Mutations in a minibinder against a bacterial SCP2 domain-containing protein

Target, a bacterial SCP2 domain-containing protein or one domain of it: MKARGIPWPRVMGQANADGEFRIAARFWRIRLRLDLGSESVRLTVEDGAIRAIEPCASDGACDVSVSGDRDSWARLLEAAPLWQDLFGAAGRGDFAIATSDPEAFYAYYPAVRRLVDLLRRESGS

Starting design, a minibinder of 71 residues: MREELKKAYEEIIAELKEVIDVVEKYLDDHPELLEEIKNPGSPNFDFVMTYYILKGAYSILQGTYDDEFVN

The two are predicted to dock like this:
Amino acid sequence: MKARGIPWPRVMGQANADGEFRIAARFWRIRLRLDLGSESVRLTVEDGAIRAIEPCASDGACDVSVSGDRDSWARLLEAAPLWQDLFGAAGRGDFAIATSDPEAFYAYYPAVRRLVDLLRRESGS
Amino acid sequence: MREELKKAYEEIIAELKEVIDVVEKYLDDHPELLEEIKNPGSPNFDFVMTYYILKGAYSILQGTYDDEFVN
């Protein structure tokens, strides 16, 4: 992750204008917590849109959490996109994915992958 | 053309449901396989991930069908 923080309002605006994300997330209903080391945020996704991005405690309520330290997020977001991006990184130990409802997360992997791509765009180049 | 497309959606959804039912029956007999989603390097991860991809495709097709031909 770059030295600058992630511009969450811009991420939300870009995802909600992005045709690929809207299609992939069209029927997705999830509260996704991202733990980035220095901050935690919760994204509320509903009907093809990110409805809110809110600061969140590291143990705040969510359907799925994705947890990694600053260096792990930097490696993910600076790398070229790959099919198993986040899941491969989790397999290497860079991220912990915790959920009581795996289907709600994994069935929408195209939306997850697109979100990572949008984070890449907004955090760097 | 619209009525033909509606019938095609119905047929594809039904066939996909049958495939998902077969996979779910297998997973009911082998519940330990679902834990392989936590092990992206394991040989069975691809199988479990494929199952979730099928469920996602079904959800999109069913939702699209409902929006375009029912609602």
């Amino acid at each position: 992750m770059k030295a600058r923080g992630i511009p969450w309002p811009r991420v939300m605006g870009q995802a909600n204008a992005d045709g690929e994300f809207r299609i992939a997330a069209r029927f997705w209903r999830i509260r996704l917590r991202l733990d980035l080391g220095s901050e935690s945020v919760r994204l509320t996704v509903e009907d093809g849109a990110i409805r809110a991005i809110e600061p969140c405690a590291s143990d705040g309520a969510c359907d799925v959490s994705v947890s990694g330290d600053r260096d792990s997020w930097a490696r993910l977001l600076e790398a070229a996109p790959l099919w198993q991006d986040l899941f491969g990184a989790a397999g290497r130990g860079d991220f912990a994915i915790a959920t009581s409802d795996p289907e709600a997360f994994y069935a929408y992997y195209p939306a997850v992958r697109r979100l990572v791509d949008l984070l890449r765009r907004e955090s760097g180049s | 053309m619209r009525e033909e497309l509606k019938k095609a959606y119905e047929e594809i959804i039904a066939e996909l449901k049958e495939v998902i039912d077969v996979v779910e029956k297998y997973l009911d007999d082998h519940p330990e396989l679902l834990e392989e989603i936590k092990n992206p390097g394991s040989p069975n991860f691809d199988f479990v991930m494929t199952y979730y991809i099928l469920k996602g495709a079904y959800s999109i097709l069913q939702g699209t069908y409902d929006d375009e031909f029912v609602n």

All structures and outcomes here are computational predictions, and no binding has been measured.

The target site combines the aromatic residues F27, F87, Y106, Y108 and Y109 with the charged residues R26 and E103. The starting binder meets it mainly through helix 3. Binder F45 and M49 lie against target F87, and binder Y52 covers target P102, E103 and Y106. Further along, binder S59 hydrogen-bonds to target Y108 and binder I60 rests on target F27. Salt bridges join binder K55 to target E103 and binder D67 to target R26. Outside this helix, binder I37 meets target Y106, and binder P40, in a loop, meets target F87 and G91.

Every mutation is in the binder. Each mutant is made from and compared with the baseline, the best design so far, which is initially the starting design.

(1) D67E, near the end of helix 3, performs about level with the baseline in silico. Glutamate keeps the salt bridge that aspartate makes with target R26 and, being one methylene longer, also reaches target F27. The added contact brings no clear benefit, so D67 stays.

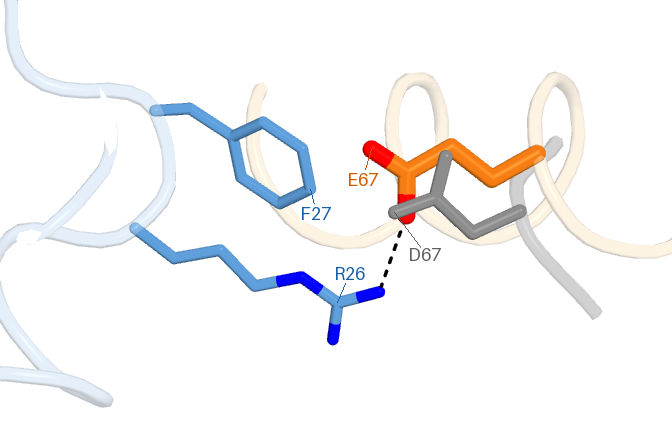
D67E beside target R26 and F27, with the old side chain in gray, the new one in orange and target residues in blue. The close-ups each come from a single predicted structure, whose polar contacts are dashed; the discussion ignores those that don't recur across predictions.

(2) The double mutant M49A/Y52N underperforms in silico. In the baseline, these helix 3 residues cover much of the site: M49 lies against target F87 and Y109, and Y52 against target P102, E103 and Y106. The mutant cannot be placed reliably on the target, so its contacts are unknown. Both mutations remove nonpolar surface, a plausible cause, but their effects cannot be separated.

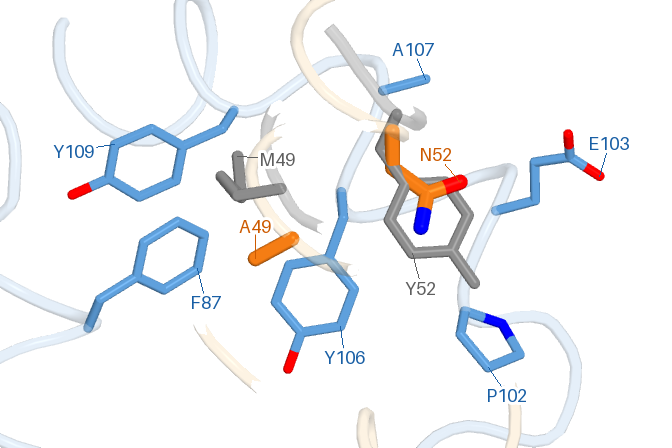
M49A and Y52N with target F87, P102, E103, Y106 and Y109.

(3) Combining Y52V with I60Y gives a mutant that underperforms in silico. Its position on the target is uncertain. Valine is hydrophobic but short, and probably cannot span the surface that Y52 covers, while tyrosine adds bulk where I60 meets target F27. Either mutation, or both, could be responsible.

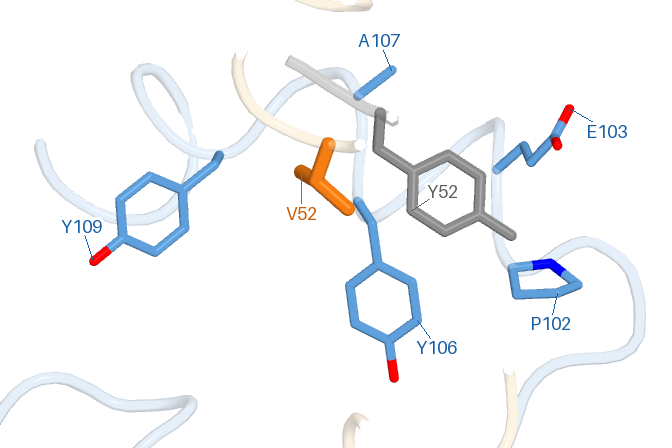
Y52V with target P102, E103, Y106, A107 and Y109.

(4) Y52R underperforms the baseline in silico. Arginine could in principle pair with target E103, which the tyrosine contacts, but no dependable model of the complex emerges. A complementary charge appears to be a poor substitute for a ring lying against target P102 and Y106.

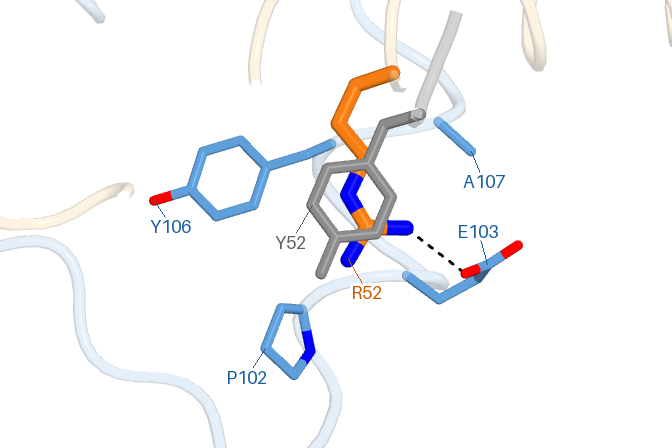
Y52R with target P102, E103, Y106 and A107.

(5) With I37K, in helix 2, the binder underperforms in silico. Isoleucine offers a compact nonpolar surface to the ring of target Y106, whereas the lysine mutant has no well-defined placement. A flexible, charged side chain is costly to shield from water, which may explain why it suits this contact less well.

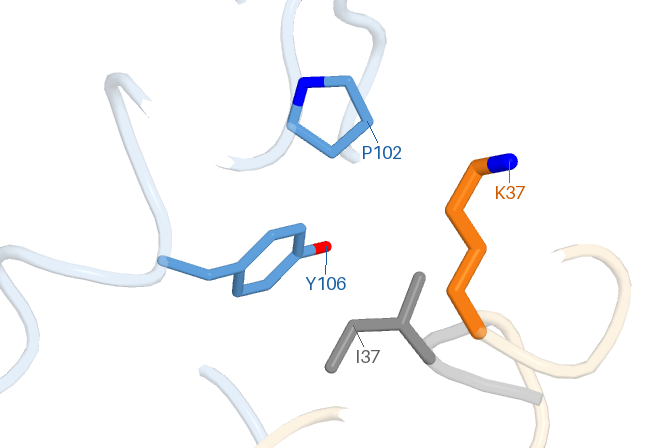
I37K with target P102 and Y106.

(6) The single mutant Y52E underperforms in silico. The modelled complex is too uncertain to show what replaces the tyrosine's contacts. Loss of the ring, common to the asparagine, valine, arginine and glutamate mutants, is the simplest explanation, and repulsion from target E103 may add to it here.

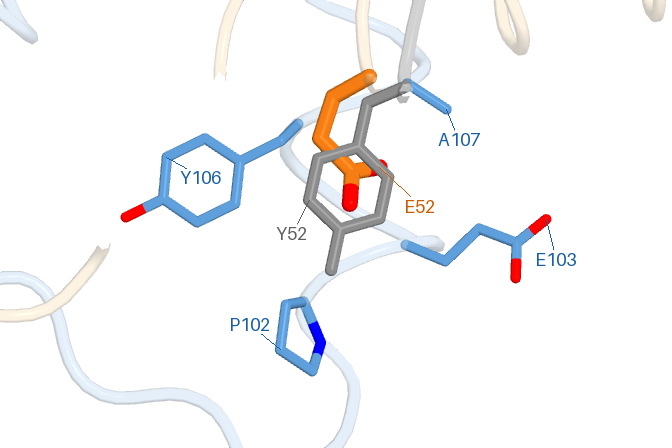
Y52E with target P102, E103, Y106 and A107.

(7) F45M, early in helix 3, underperforms in silico. F45 makes an aromatic contact with target F87, and without it the binder is not placed with confidence. Methionine is also hydrophobic, so the result suggests that the flat, rigid shape of phenylalanine matters. The starting design remains the baseline.

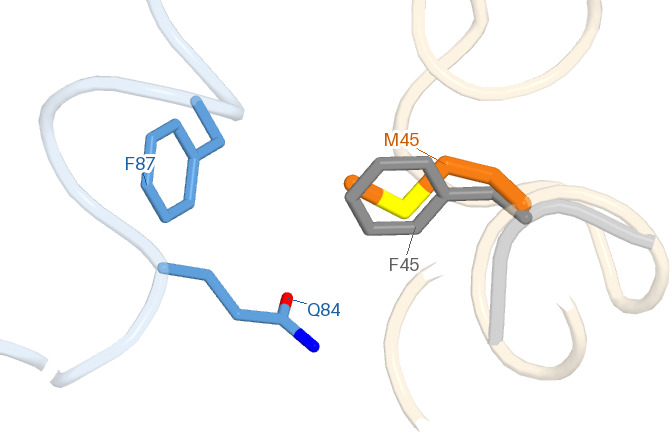
F45M with target Q84 and F87.

(8) M49F outperforms the baseline in silico. Phenylalanine keeps the methionine's contacts with target F87 and Y109 and extends to target Q84 and Y106. A broad ring probably fills the space among these mostly aromatic residues better than a slender, flexible chain does. This mutant becomes the baseline.

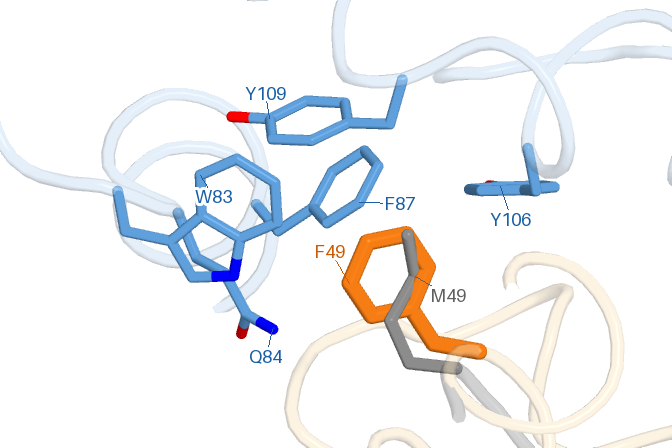
M49F with target W83, Q84, F87, Y106 and Y109.

(9) Together, Y52E and K55D underperform in silico by a wide margin. Both original residues lie against target E103, and K55 forms a salt bridge with it. The mutant's contacts cannot be assigned, but it lacks the tyrosine ring and would bring two carboxylates near an acidic residue, so lost packing and repulsion are likely causes. The drop is larger than for Y52E alone, although the baseline has since changed and the share due to K55D is uncertain.

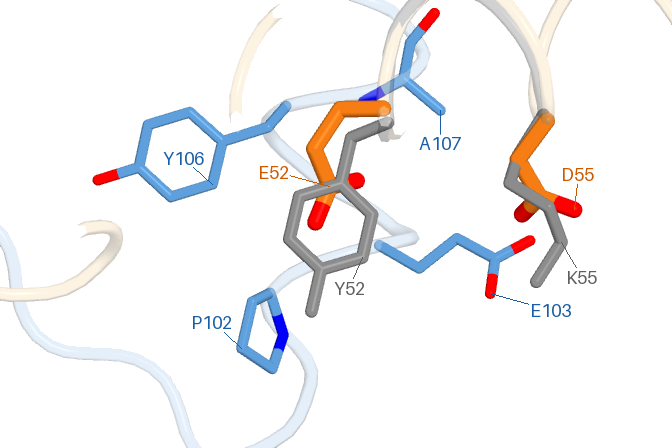
Y52E and K55D, laid onto the earlier design's pose, with target P102, E103, Y106 and A107.

(10) A mutant carrying F49I and D67E underperforms in silico. I49 still meets target F87 and Y106 but no longer reaches Q84 or Y109, while E67 preserves the salt bridge with target R26. Elsewhere, binder T64 gains a hydrogen bond to R26, binder I37 loses a backbone hydrogen bond to Y106, and binder P40 loses contact with F87. Since D67E alone is roughly neutral in the starting design, the smaller, branched residue at position 49 is the likelier cause. Neither mutation is kept.

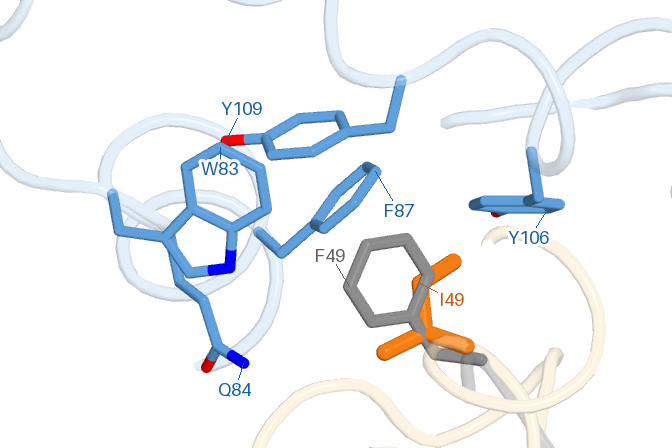
F49I with target W83, Q84, F87, Y106 and Y109.

(11) K38H in helix 2, paired with I53M in helix 3, outperforms the baseline in silico. K38 has no persistent contact with the target, and H38 only grazes target T99 and P102. I53 brushes target Y106, A107, Y109 and P110, whereas M53 settles against target W83 and P110. The backbone hydrogen bond from binder I37 to target Y106 is lost. The longer reach of methionine may account for the gain, but neither mutation is tested alone. Both are carried forward.

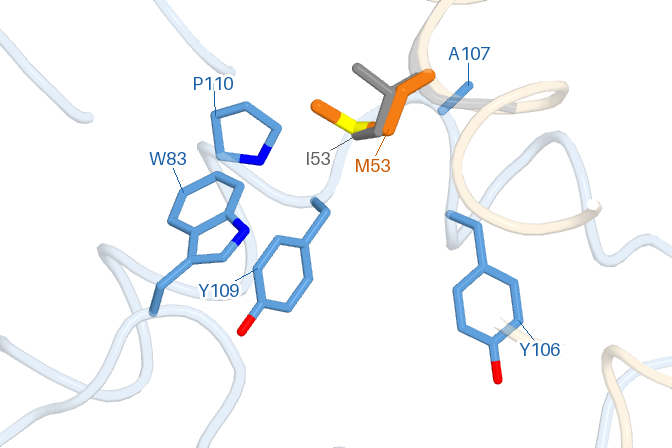
I53M with target W83, Y106, A107, Y109 and P110.

(12) The T64E mutant outperforms in silico. Threonine, late in helix 3, makes only glancing contact with target R26 and F27, while glutamate lies firmly against F27, presumably through its methylene groups. Its negative charge may also suit the neighborhood of R26, although no salt bridge between them is seen. T64E joins the baseline.

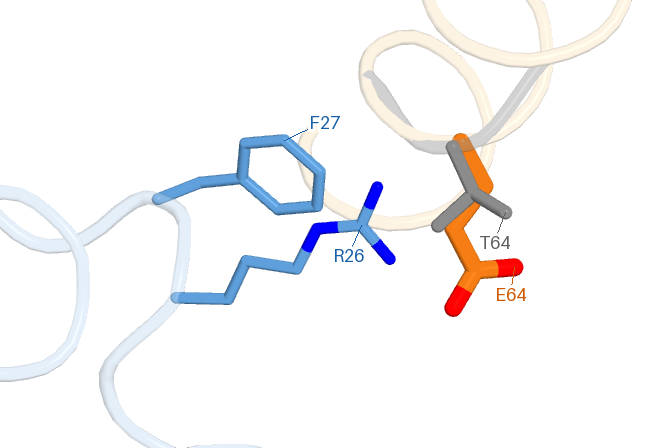
T64E with target R26 and F27.

(13) F45I underperforms severely in silico. In this baseline F45 contacts both target F87 and Y106, and isoleucine retains only F87. Other contacts also disappear: binder P40 with target F87, binder M53 with target W83, and binder I60 with target Y108. Such widespread losses suggest that the ring at position 45 helps seat the whole helix, and F45 is retained.

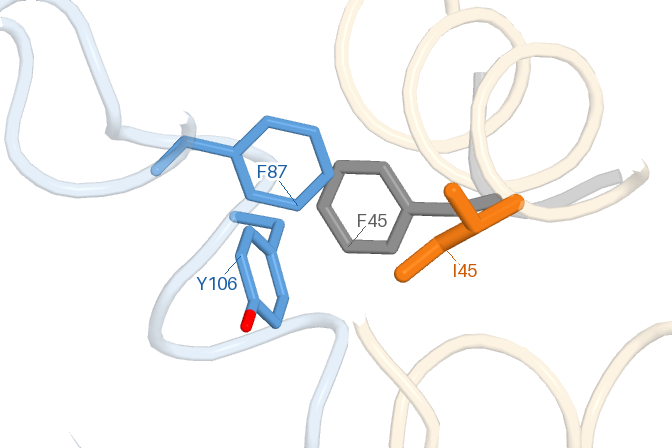
F45I with target F87 and Y106.

(14) With L33I and I60Q, the binder outperforms the baseline in silico. Position 33, in helix 2, has no lasting contact with the target as either leucine or isoleucine. Q60 keeps the contact that I60 makes with target F27 but gives up target Y108, and binder P40 loses target F87. These contacts do not explain the gain, and neither mutation can be credited separately. Both enter the baseline.

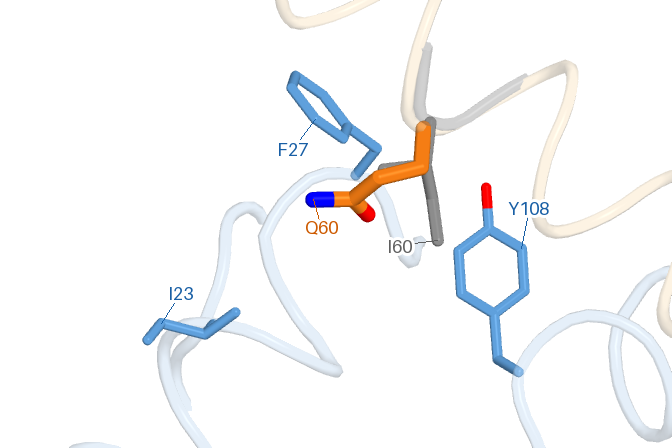
I60Q with target I23, F27 and Y108.

(15) F45L yields a mutant that greatly underperforms in silico. Where F45 lies against target F87 and Y106, the leucine mutant gives no trustworthy arrangement of the complex. Methionine, isoleucine and leucine all fall short here, supporting the inference that this position needs the size and shape of an aromatic ring.

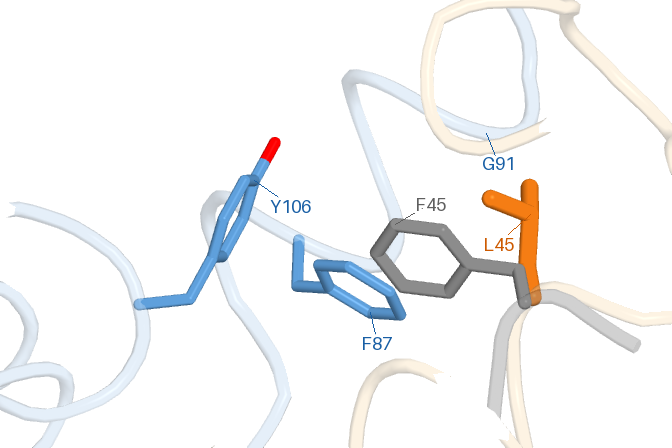
F45L with target F87, G91 and Y106.

(16) The K55Y/S59F mutant underperforms in silico. S59 only skims target F27 and Y108 in this baseline, and F59 makes fuller contact, with target E103, A107 and Y108. Y55, however, trades the lysine's salt bridge and close packing with E103 for marginal contact with E103 and A107. The lost charge pair may outweigh the new packing, though the two mutations are not separated. Neither is adopted.

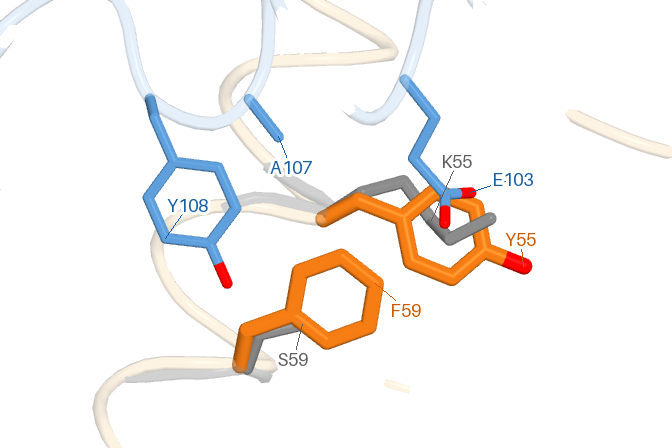
K55Y and S59F with target E103, A107 and Y108.

The best design overall is mutant 14, which carries L33I, K38H, M49F, I53M, I60Q and T64E. It far outperforms the starting design in silico, and its interface is predicted with confidence.

Final sequence: MREELKKAYEEIIAELKEVIDVVEKYLDDHPEILEEIHNPGSPNFDFVFTYYMLKGAYSQLQGEYDDEFVN

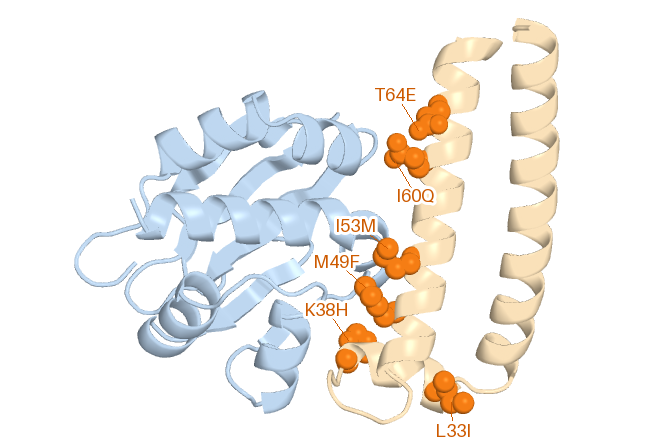
The final complex, with the target in pale blue, the binder in pale orange and side chains that differ from the start as orange spheres.

Against this target, the predictions favor an aromatic core on binder helix 3. F45 meets target F87 and Y106, F49 sits among target Q84, F87, Y106 and Y109, and Y52 covers target P102, E103 and Y106. Nonpolar residues flank this core in the final model, with binder I37 against target P102 and Y106 and binder M53 now against target Y109. The support for M53, as for I33, H38 and Q60, comes only from paired mutations.

Beyond the core, the predictions favor complementary charges: lysine at binder position 55 for target E103, and either aspartate or glutamate at 67 for target R26. Target F27 accepts long polar side chains, with glutamine at binder position 60 and glutamate at 64. The predictions disfavor replacing the rings at binder positions 45, 49 and 52, even with other hydrophobic residues, and placing lysine at 37. On the weaker evidence of double mutants, they also disfavor giving up the positive charge at 55.